The target is a single-stranded DNA-binding protein from an unclassified Clostridium.

Target sequence: MNEVFIIGKIITEVKFNFILKSKHISVSRFKIMTVYDKQEINITAYDEMADYVYVNIKQGNFVMINGYLKNDGVVLKDIEKKII

Starting antibody Fv, with each chain numbered sequentially: VH: QVQLVESGGGVVQPGRSLRLSCAASGFTFSDFAMHWVRQAPGKGLEWVAVMGPKGTIKDYVDSVKGRFTISRDNSKNTLYLQMNRLRAEDTAVYYCARLFPGVDDDDDDDDDDDEDVWGQGTTVTVSS VL: DIQMTQSPSSLSASVGDRVTITCRASQGIGNYLGWYQQKPGKAPKRLIYAASNLDSGVPSRFSGSGSGTEFTLTISSVQPEDFVTYYCLQYYESKVTFGGGTKVEIK

Computed backbone of the complex, before any changes:
Amino acid sequence: MNEVFIIGKIITEVKFNFILKSKHISVSRFKIMTVYDKQEINITAYDEMADYVYVNIKQGNFVMINGYLKNDGVVLKDIEKKII
Amino acid sequence: QVQLVESGGGVVQPGRSLRLSCAASGFTFSDFAMHWVRQAPGKGLEWVAVMGPKGTIKDYVDSVKGRFTISRDNSKNTLYLQMNRLRAEDTAVYYCARLFPGVDDDDDDDDDDDEDVWGQGTTVTVSS
Amino acid sequence: DIQMTQSPSSLSASVGDRVTITCRASQGIGNYLGWYQQKPGKAPKRLIYAASNLDSGVPSRFSGSGSGTEFTLTISSVQPEDFVTYYCLQYYESKVTFGGGTKVEIK
């Protein structure tokens, strides 16, 4: 099993791009800082999740995420904005 | 042959509107994000707007946000730029472009679809 | 948004000279950088993608290097047709950004 759950603050702008010649068509990249141990983690989202994040998520938001651990960060599966 | 042809430029007074068109041929238009890029006389290149392949995701340079609308009709292989409330600083040659940076994480593709494609440009002059 | 600072804004060279143009990004962009050539009255033409990969049909005298925030375009032996304007472009995000351009002039 390769799944992580993180609560953190978005500390960068969401960087969005379209991808060509991939099984994916779009990508969003951002960084979160975890609330408990203050770790900075790179998050990557693809396709509908990338589009959703680009439209709805801003720097400074608090979020709960789950995703899959990769060498250079987490690939996003789900995200929920939290009002704190 | 892969080609982009812009049209719809002209001379207009400040506050007026123009609609630019970009006709695409020689490639599967609906697979690609498309861009508008402009160049004021004697100046450098400035990105203006992007439209995603499906026509749902779009974004703009701040100076045109709220005044310009990018759109596409994939059944007609055509990209559009609706320019409202035009200002003198919008005077430029407007290029339609398919900007392709390469694939993100697939490197087994060796297709000519990887190339950038630019139109010849259409001139917009905003003057009293 | 990502700012691209290109230098110099112009330079003079003789045929056969080595020419170097630089771009600096305001934040890391990996290797998502292109180099473009523009002749007067024409649309830009891409020379280099992914910081260092030559496009098909681009002469081998052109080369690109760098990653992250600092990038260079080098022309090893400039030819008469190379005295035109060059731009870098970041495409790390869909809101792409051009450098200010470098006009290469004959000495």
């Amino acid at each position: 099993m390769n799944e992580v759950f993180i609560i953190g603050k978005i500390i960068t702008e969401v960087k969005f791009n379209f991808i060509l010649k991939s099984k994916h068509i779009s990508v969003s990249r951002f960084k979160i800082m975890t609330v408990y141990d203050k770790q900075e983690i790179n998050i990557t989202a693809y396709d509908e999740m990338a589009d959703y994040v680009y439209v709805n998520i801003k720097q400074g938001n608090f979020v709960m995420i789950n995703g899959y651990l990769k060498n250079d960060g987490v690939v996003l599966k789900d995200i929920e904005k939290k009002i704190i | 042959q892969v080609q982009l042809v812009e049209s719809g430029g002209g001379v207009v007074q400040p506050g007026r509107s123009l609609r630019l068109s970009c006709a695409a041929s020689g490639f599967t238009f609906s697979d690609f994000a498309m861009h508008w890029v402009r160049q004021a006389p004697g100046k450098g290149l400035e990105w203006v707007a992007v439209m995603g392949p499906k026509g749902t995701i779009k974004d703009y340079v701040d100076s045109v946000k709220g005044r310009f609308t990018i759109s596409r009709d994939n059944s007609k292989n055509t990209l559009y730029l609706q320019m409202n409330r035009l200002r003198a600083e919008d005077t430029a040659v407007y290029y339609c472009a398919r900007l392709f940076p390469g694939v993100d994480d697939d490197d087994d593709d060796d297709d000519d679809d990887d190339e950038d494609v630019w139109g010849q440009g259409t001139t917009v002059t905003v003057s009293s | 948004d990502i700012q691209m600072t290109q230098s110099p804004s112009s330079l003079s060279a003789s045929v056969g000279d080595r020419v170097t143009i630089t771009c600096r990004a305001s934040q890391g962009i990996g290797n998502y950088l292109g180099w473009y050539q523009q002749k007067p009255g024409k649309a830009p033409k891409r020379l280099i993608y992914a910081a260092s990969n030559l496009d098909s049909g681009v002469p081998s005298r052109f080369s690109g290097s760098g990653s992250g925030t600092e990038f260079t375009l080098t022309i090893s032996s400039v030819q008469p047709e190379d005295f035109v304007t060059y731009y870098c472009l970041q495409y790390y995000e869909s809101k792409v950004t051009f450098g200010g351009g470098t006009k290469v002039e004959i000495k």

All structures and binding effects described here are computed predictions, not laboratory measurements.

## Round 1

Heavy I57E + heavy D113Y + light Y92K is predicted to weaken binding greatly. No reliable pose emerges, so we can only reason from the old contacts. Heavy Ile57 rests against target Phe16, Phe18, Asp51 and Tyr54, a largely aromatic patch with an acid that could repel glutamate. Light Lys92 would likewise face a like charge, target Lys15. Heavy Asp113 is peripheral.

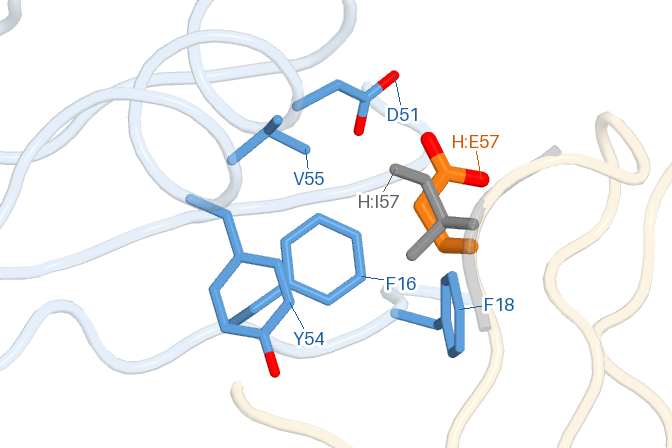
Heavy I57E with target Phe16, Phe18, Asp51 and Tyr54, showing the old side chain in gray, the new in orange and the target in blue. Each close-up shows one of several predicted models, with close polar atoms joined by dashes; the text follows the consensus of the predictions, so the two can differ.

## Round 2

Incorporating heavy G52L + I57A is expected to reduce affinity sharply. The model cannot place this variant confidently. Gly52 just grazes target Phe18, so leucine may crowd it, while alanine would give up much of Ile57's packing.

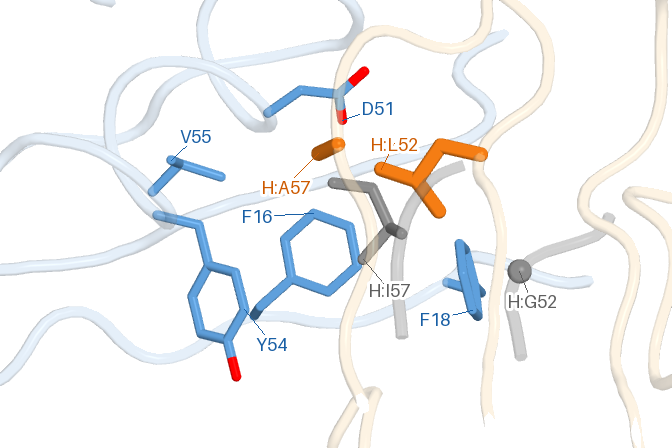
Heavy G52L + I57A with target Phe16, Phe18, Asp51 and Tyr54.

## Round 3

With heavy D113Q, predicted binding stays put. The aspartate only brushes target Leu20 and Lys21, and glutamine still brushes Lys21, so this charge seems to matter little here. The starting design stands.

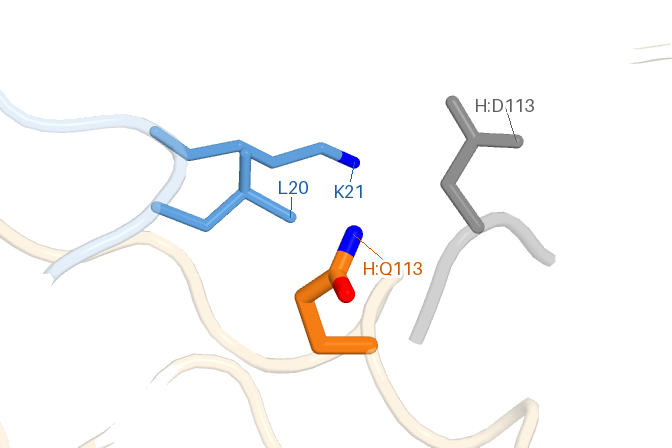
Heavy D113Q with target Leu20 and Lys21, the old binder overlaid on the new pose.

## Round 4

Compared with the best design so far, light Y92F + S94K shows a predicted loss of affinity. Its pose is uncertain. Tyr92, which lies against target Lys15, loses only a hydroxyl. Ser94 hydrogen-bonds to the backbone of target Phe16 through both its main chain and its side chain, a close fit that a long lysine could disturb.

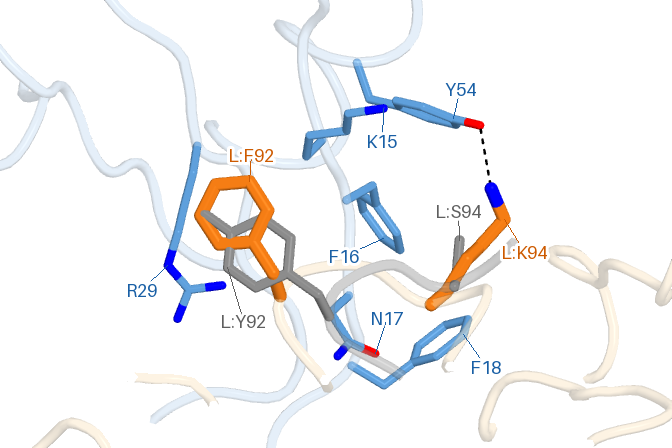
Light Y92F + S94K with target Lys15, Phe16, Asn17 and Phe18.

## Round 5

Versus the best design so far, heavy F32Y + K54Y + D104E is predicted to be the weaker binder. Phe32 originally contacts target Leu20, Lys54 leans on target Ile25, and Asp104 skims target Ile19 and Leu20. All three side chains grow, but without a trustworthy pose the loss remains unexplained.

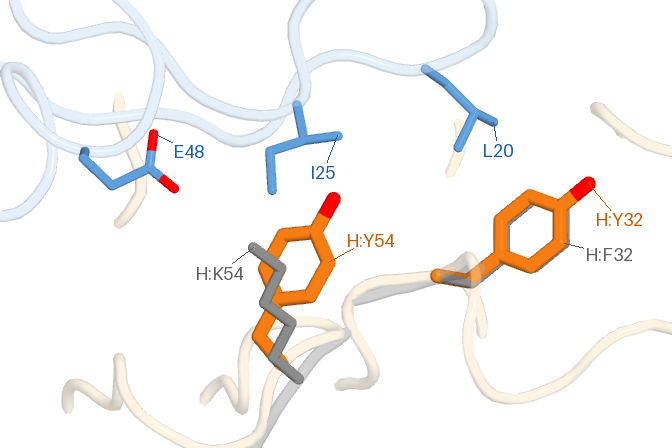
Heavy F32Y + K54Y, overlaid on the earlier pose, with target Leu20 and Ile25.

## Round 6

Introduced alone, light Y92D improves predicted affinity and becomes the best design so far. Aspartate keeps tyrosine's packing on target Lys15 and its backbone hydrogen bond to target Asn17, and adds a salt bridge to Lys15. That charge pairing probably drives the gain. Light Gly28 also picks up a backbone hydrogen bond to Lys15, and heavy Asp105 reaches target Tyr46.

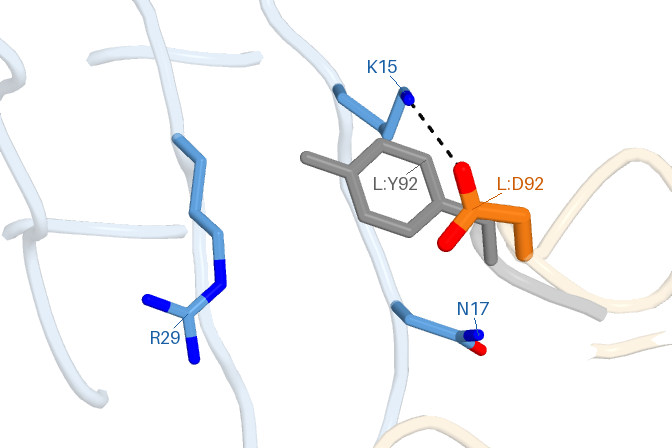
Light Y92D with target Lys15, Asn17 and Arg29.

## Round 7

Heavy D110S + light E93I is predicted to strengthen binding, and both replacements are kept. Light Glu93 initially paired with target Lys15 but has barely touched it since Asp92 arrived. Isoleucine now packs against that lysine, plausibly along its hydrocarbon stem. Heavy position 110 loses a glancing contact with target Lys21, and heavy Val103 gains a main-chain hydrogen bond with target Phe18. The two replacements' contributions cannot be separated.

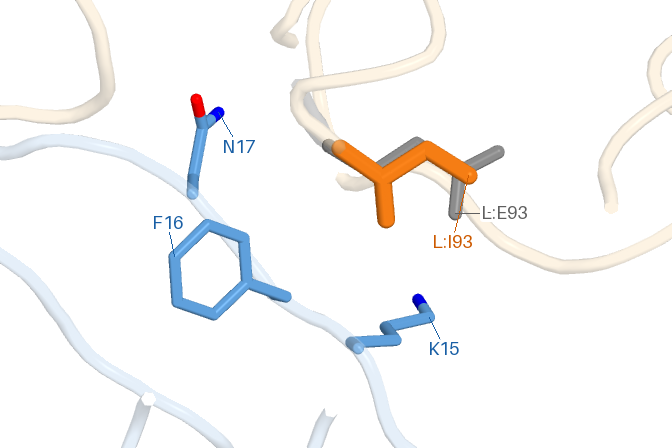
Light E93I with target Lys15, Phe16 and Asn17.

## Round 8

Incorporating heavy F32S + heavy D59L + light I29R should, by prediction, cut affinity substantially. Heavy Leu59 cannot make aspartate's hydrogen bond to target Tyr54, and heavy Ser32 drops a faint contact with target Leu20. Light Arg29 does form a salt bridge with target Glu13, but the pose shifts and the backbone bonds from heavy Val103 and light Gly28 disappear. The new charge pair apparently cannot cover these losses.

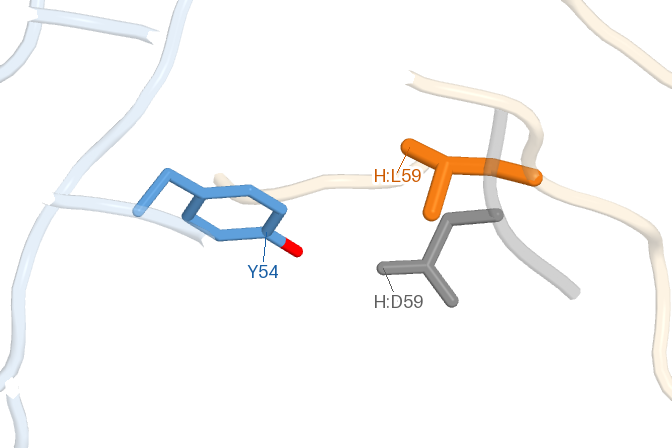
Heavy D59L with target Tyr54.

## Round 9

For heavy D107M, computed binding is essentially unchanged. Neither side chain at this CDR-H3 position makes steady contact with the target, and the replacement is not kept.

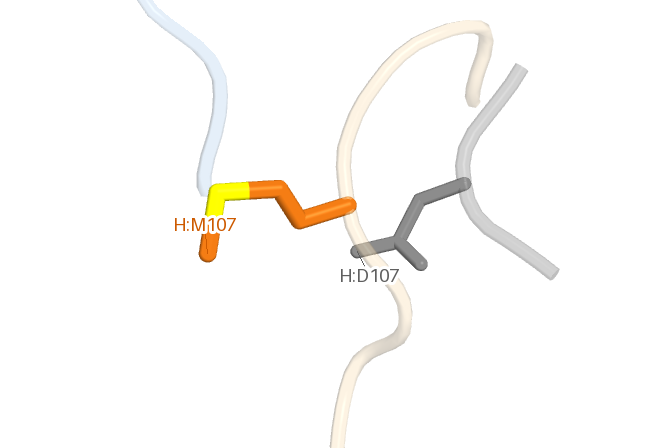
Heavy D107M, the old binder overlaid on the new pose, with no target residue near enough to draw.

## Round 10

Relative to the best design so far, light G28R + Y91W + S94V shows a large drop in predicted affinity. All three positions lose backbone hydrogen bonds, to target Lys15, Asn17 and Phe16 respectively. Val94 still packs on Phe16, but the pose moves and heavy Asp59 releases target Tyr54. Larger side chains may keep the main chains from approaching closely.

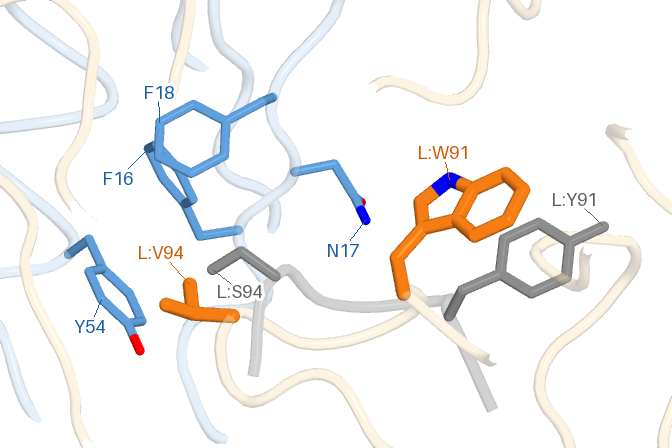
Light Y91W + S94V with target Phe16, Asn17, Phe18 and Tyr54.

## Round 11

Against the best design so far, heavy D114N is predicted to bind about equally well and is not adopted. Both residues merely graze target Leu20, asparagine also skimming Lys21. Heavy Pro53 gains packing on target Ile25 while heavy Val103 loses its bond to target Phe18, changes that may offset each other.

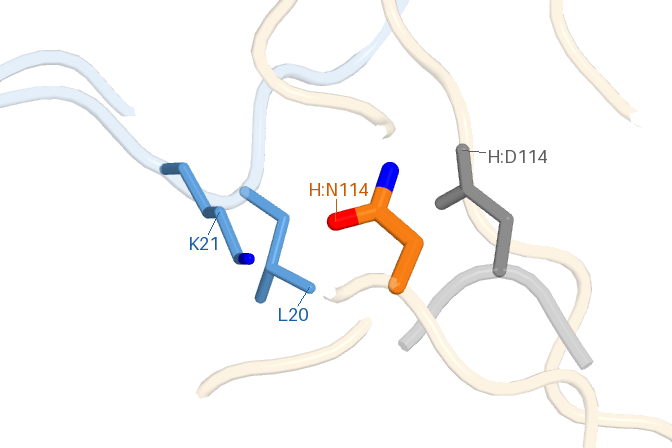
Heavy D114N with target Leu20 and Lys21.

## Round 12

Introducing light D92N compromises predicted affinity. Asparagine is nearly the same shape as aspartate but neutral, making this a good test of charge. The backbone bond to target Asn17 survives, while the salt bridge and packing with target Lys15 vanish, as do the backbone bonds from light Gly28 and heavy Val103.

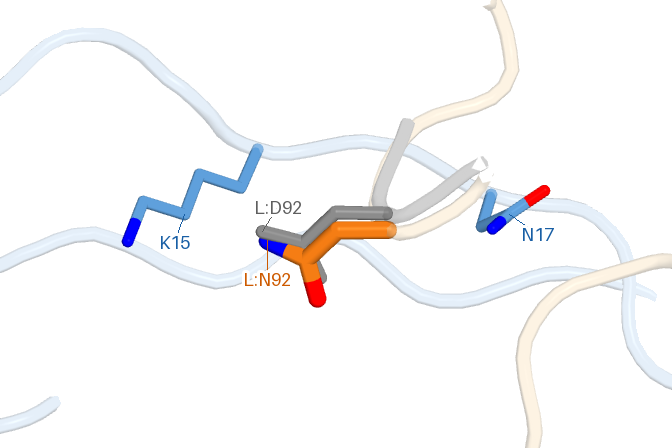
Light D92N with target Lys15 and Asn17.

## Round 13

Heavy G52A + V103I + D104E is predicted to tighten binding, and all three are carried forward. Ala52 packs on target Phe18, which glycine hardly reached, although heavy Ile57 gives up that contact. Ile103 packs against target Asn17 and Val27, and its main-chain partner switches from Phe18 to Leu20. Glu104 stays peripheral, while light Asp92 adds a backbone bond to target Arg29. Modest extra hydrophobic bulk is a plausible explanation, though no replacement is isolated.

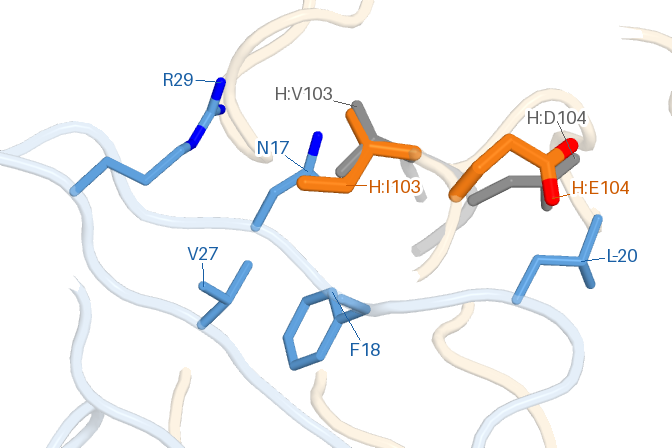
Heavy V103I + D104E with target Asn17, Phe18, Leu20 and Val27.

## Round 14

Incorporating heavy D106E + light G28Y + light Y91F is expected to lower affinity severely. Heavy position 106 stays clear of the target, and light positions 28 and 91 keep their backbone bonds to target Lys15 and Asn17. The local contacts therefore do not explain the result. The pose does shift, costing heavy Pro53 its packing on target Ile25 and heavy Ile103 its packing on Asn17.

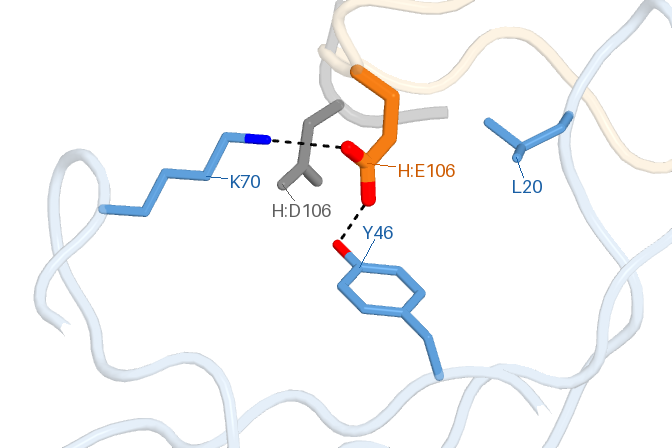
Heavy D106E with target Leu20, Tyr46 and Lys70.

## Round 15

When light D92N is tried on this newer design, predicted binding goes down again. Asp92 now forms salt bridges with both target Lys15 and Arg29. Asparagine loses both, keeping only the backbone bond to target Asn17. A new hydrogen bond from light Gln27 to Lys15 replaces Gly28's but seemingly cannot compensate.

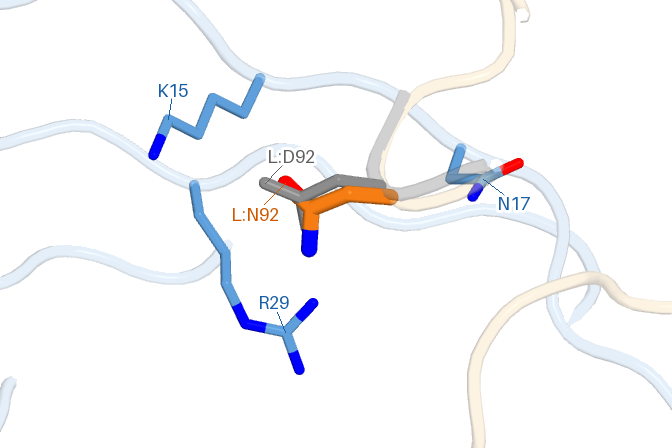
Light D92N with target Lys15, Asn17 and Arg29.

## Round 16

Compared with the best design so far, heavy I57L + heavy D106P + light S94G shows a steep predicted loss of affinity. No dependable pose is found. Leucine reshapes the contact heavy Ile57 makes with target Phe16, Asp51 and Tyr54, and glycine removes light Ser94's side chain from beside Phe16 and Phe18. Proline could also constrain CDR-H3, although heavy Asp106 has no steady target contact.

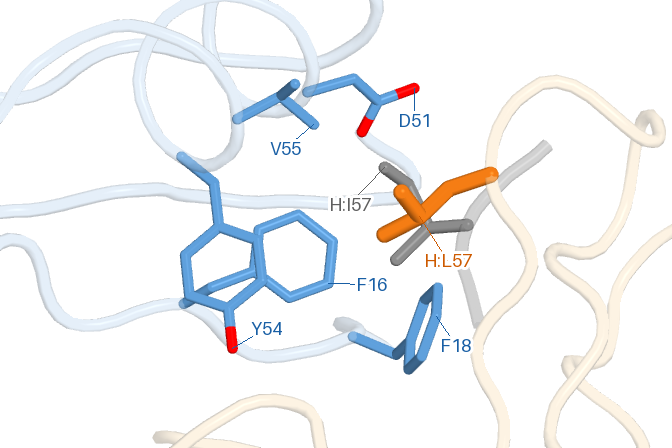
Heavy I57L with target Phe16, Phe18, Asp51 and Tyr54.

## What the target wants

The best design overall comes from round 13 and carries heavy G52A + V103I + D104E + D110S and light Y92D + E93I. It has a confidently modelled interface and is predicted to bind far better than the start.

Final sequence: VH: QVQLVESGGGVVQPGRSLRLSCAASGFTFSDFAMHWVRQAPGKGLEWVAVMAPKGTIKDYVDSVKGRFTISRDNSKNTLYLQMNRLRAEDTAVYYCARLFPGIEDDDDDSDDDDEDVWGQGTTVTVSS VL: DIQMTQSPSSLSASVGDRVTITCRASQGIGNYLGWYQQKPGKAPKRLIYAASNLDSGVPSRFSGSGSGTEFTLTISSVQPEDFVTYYCLQYDISKVTFGGGTKVEIK

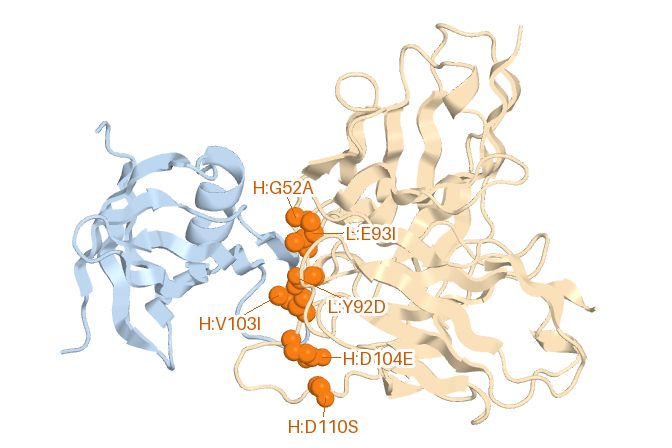
The final complex, with the target pale blue, the binder pale orange and side chains that differ from the start as orange spheres.

The predictions favor backbone hydrogen bonds from light Gly28, Tyr91, Asp92 and Ser94 to the target's Lys15–Asn17 strand. The clearest side-chain preference is an acid at light 92, facing target Lys15 and Arg29, with hydrophobic Ile93 alongside.

On the heavy chain, they favor compact Ala33, Ala52 and Pro53 around target Phe18, Ile57 against target Phe16 and Tyr54, Asp59 hydrogen-bonding to Tyr54, and Ile103 against target Asn17 and Val27. Heavy Asp112, Asp113 and Asp114 end up paired with target Lys21, though neutralizing either of the last two made little difference in earlier designs.

Above all, the predictions argue against removing the charge at light 92. Every variant that replaces heavy Ile57 or light Ser94, or alters light Gly28 and Tyr91, also fares worse. Those replacements always come in combination, so the individual cautions are less certain.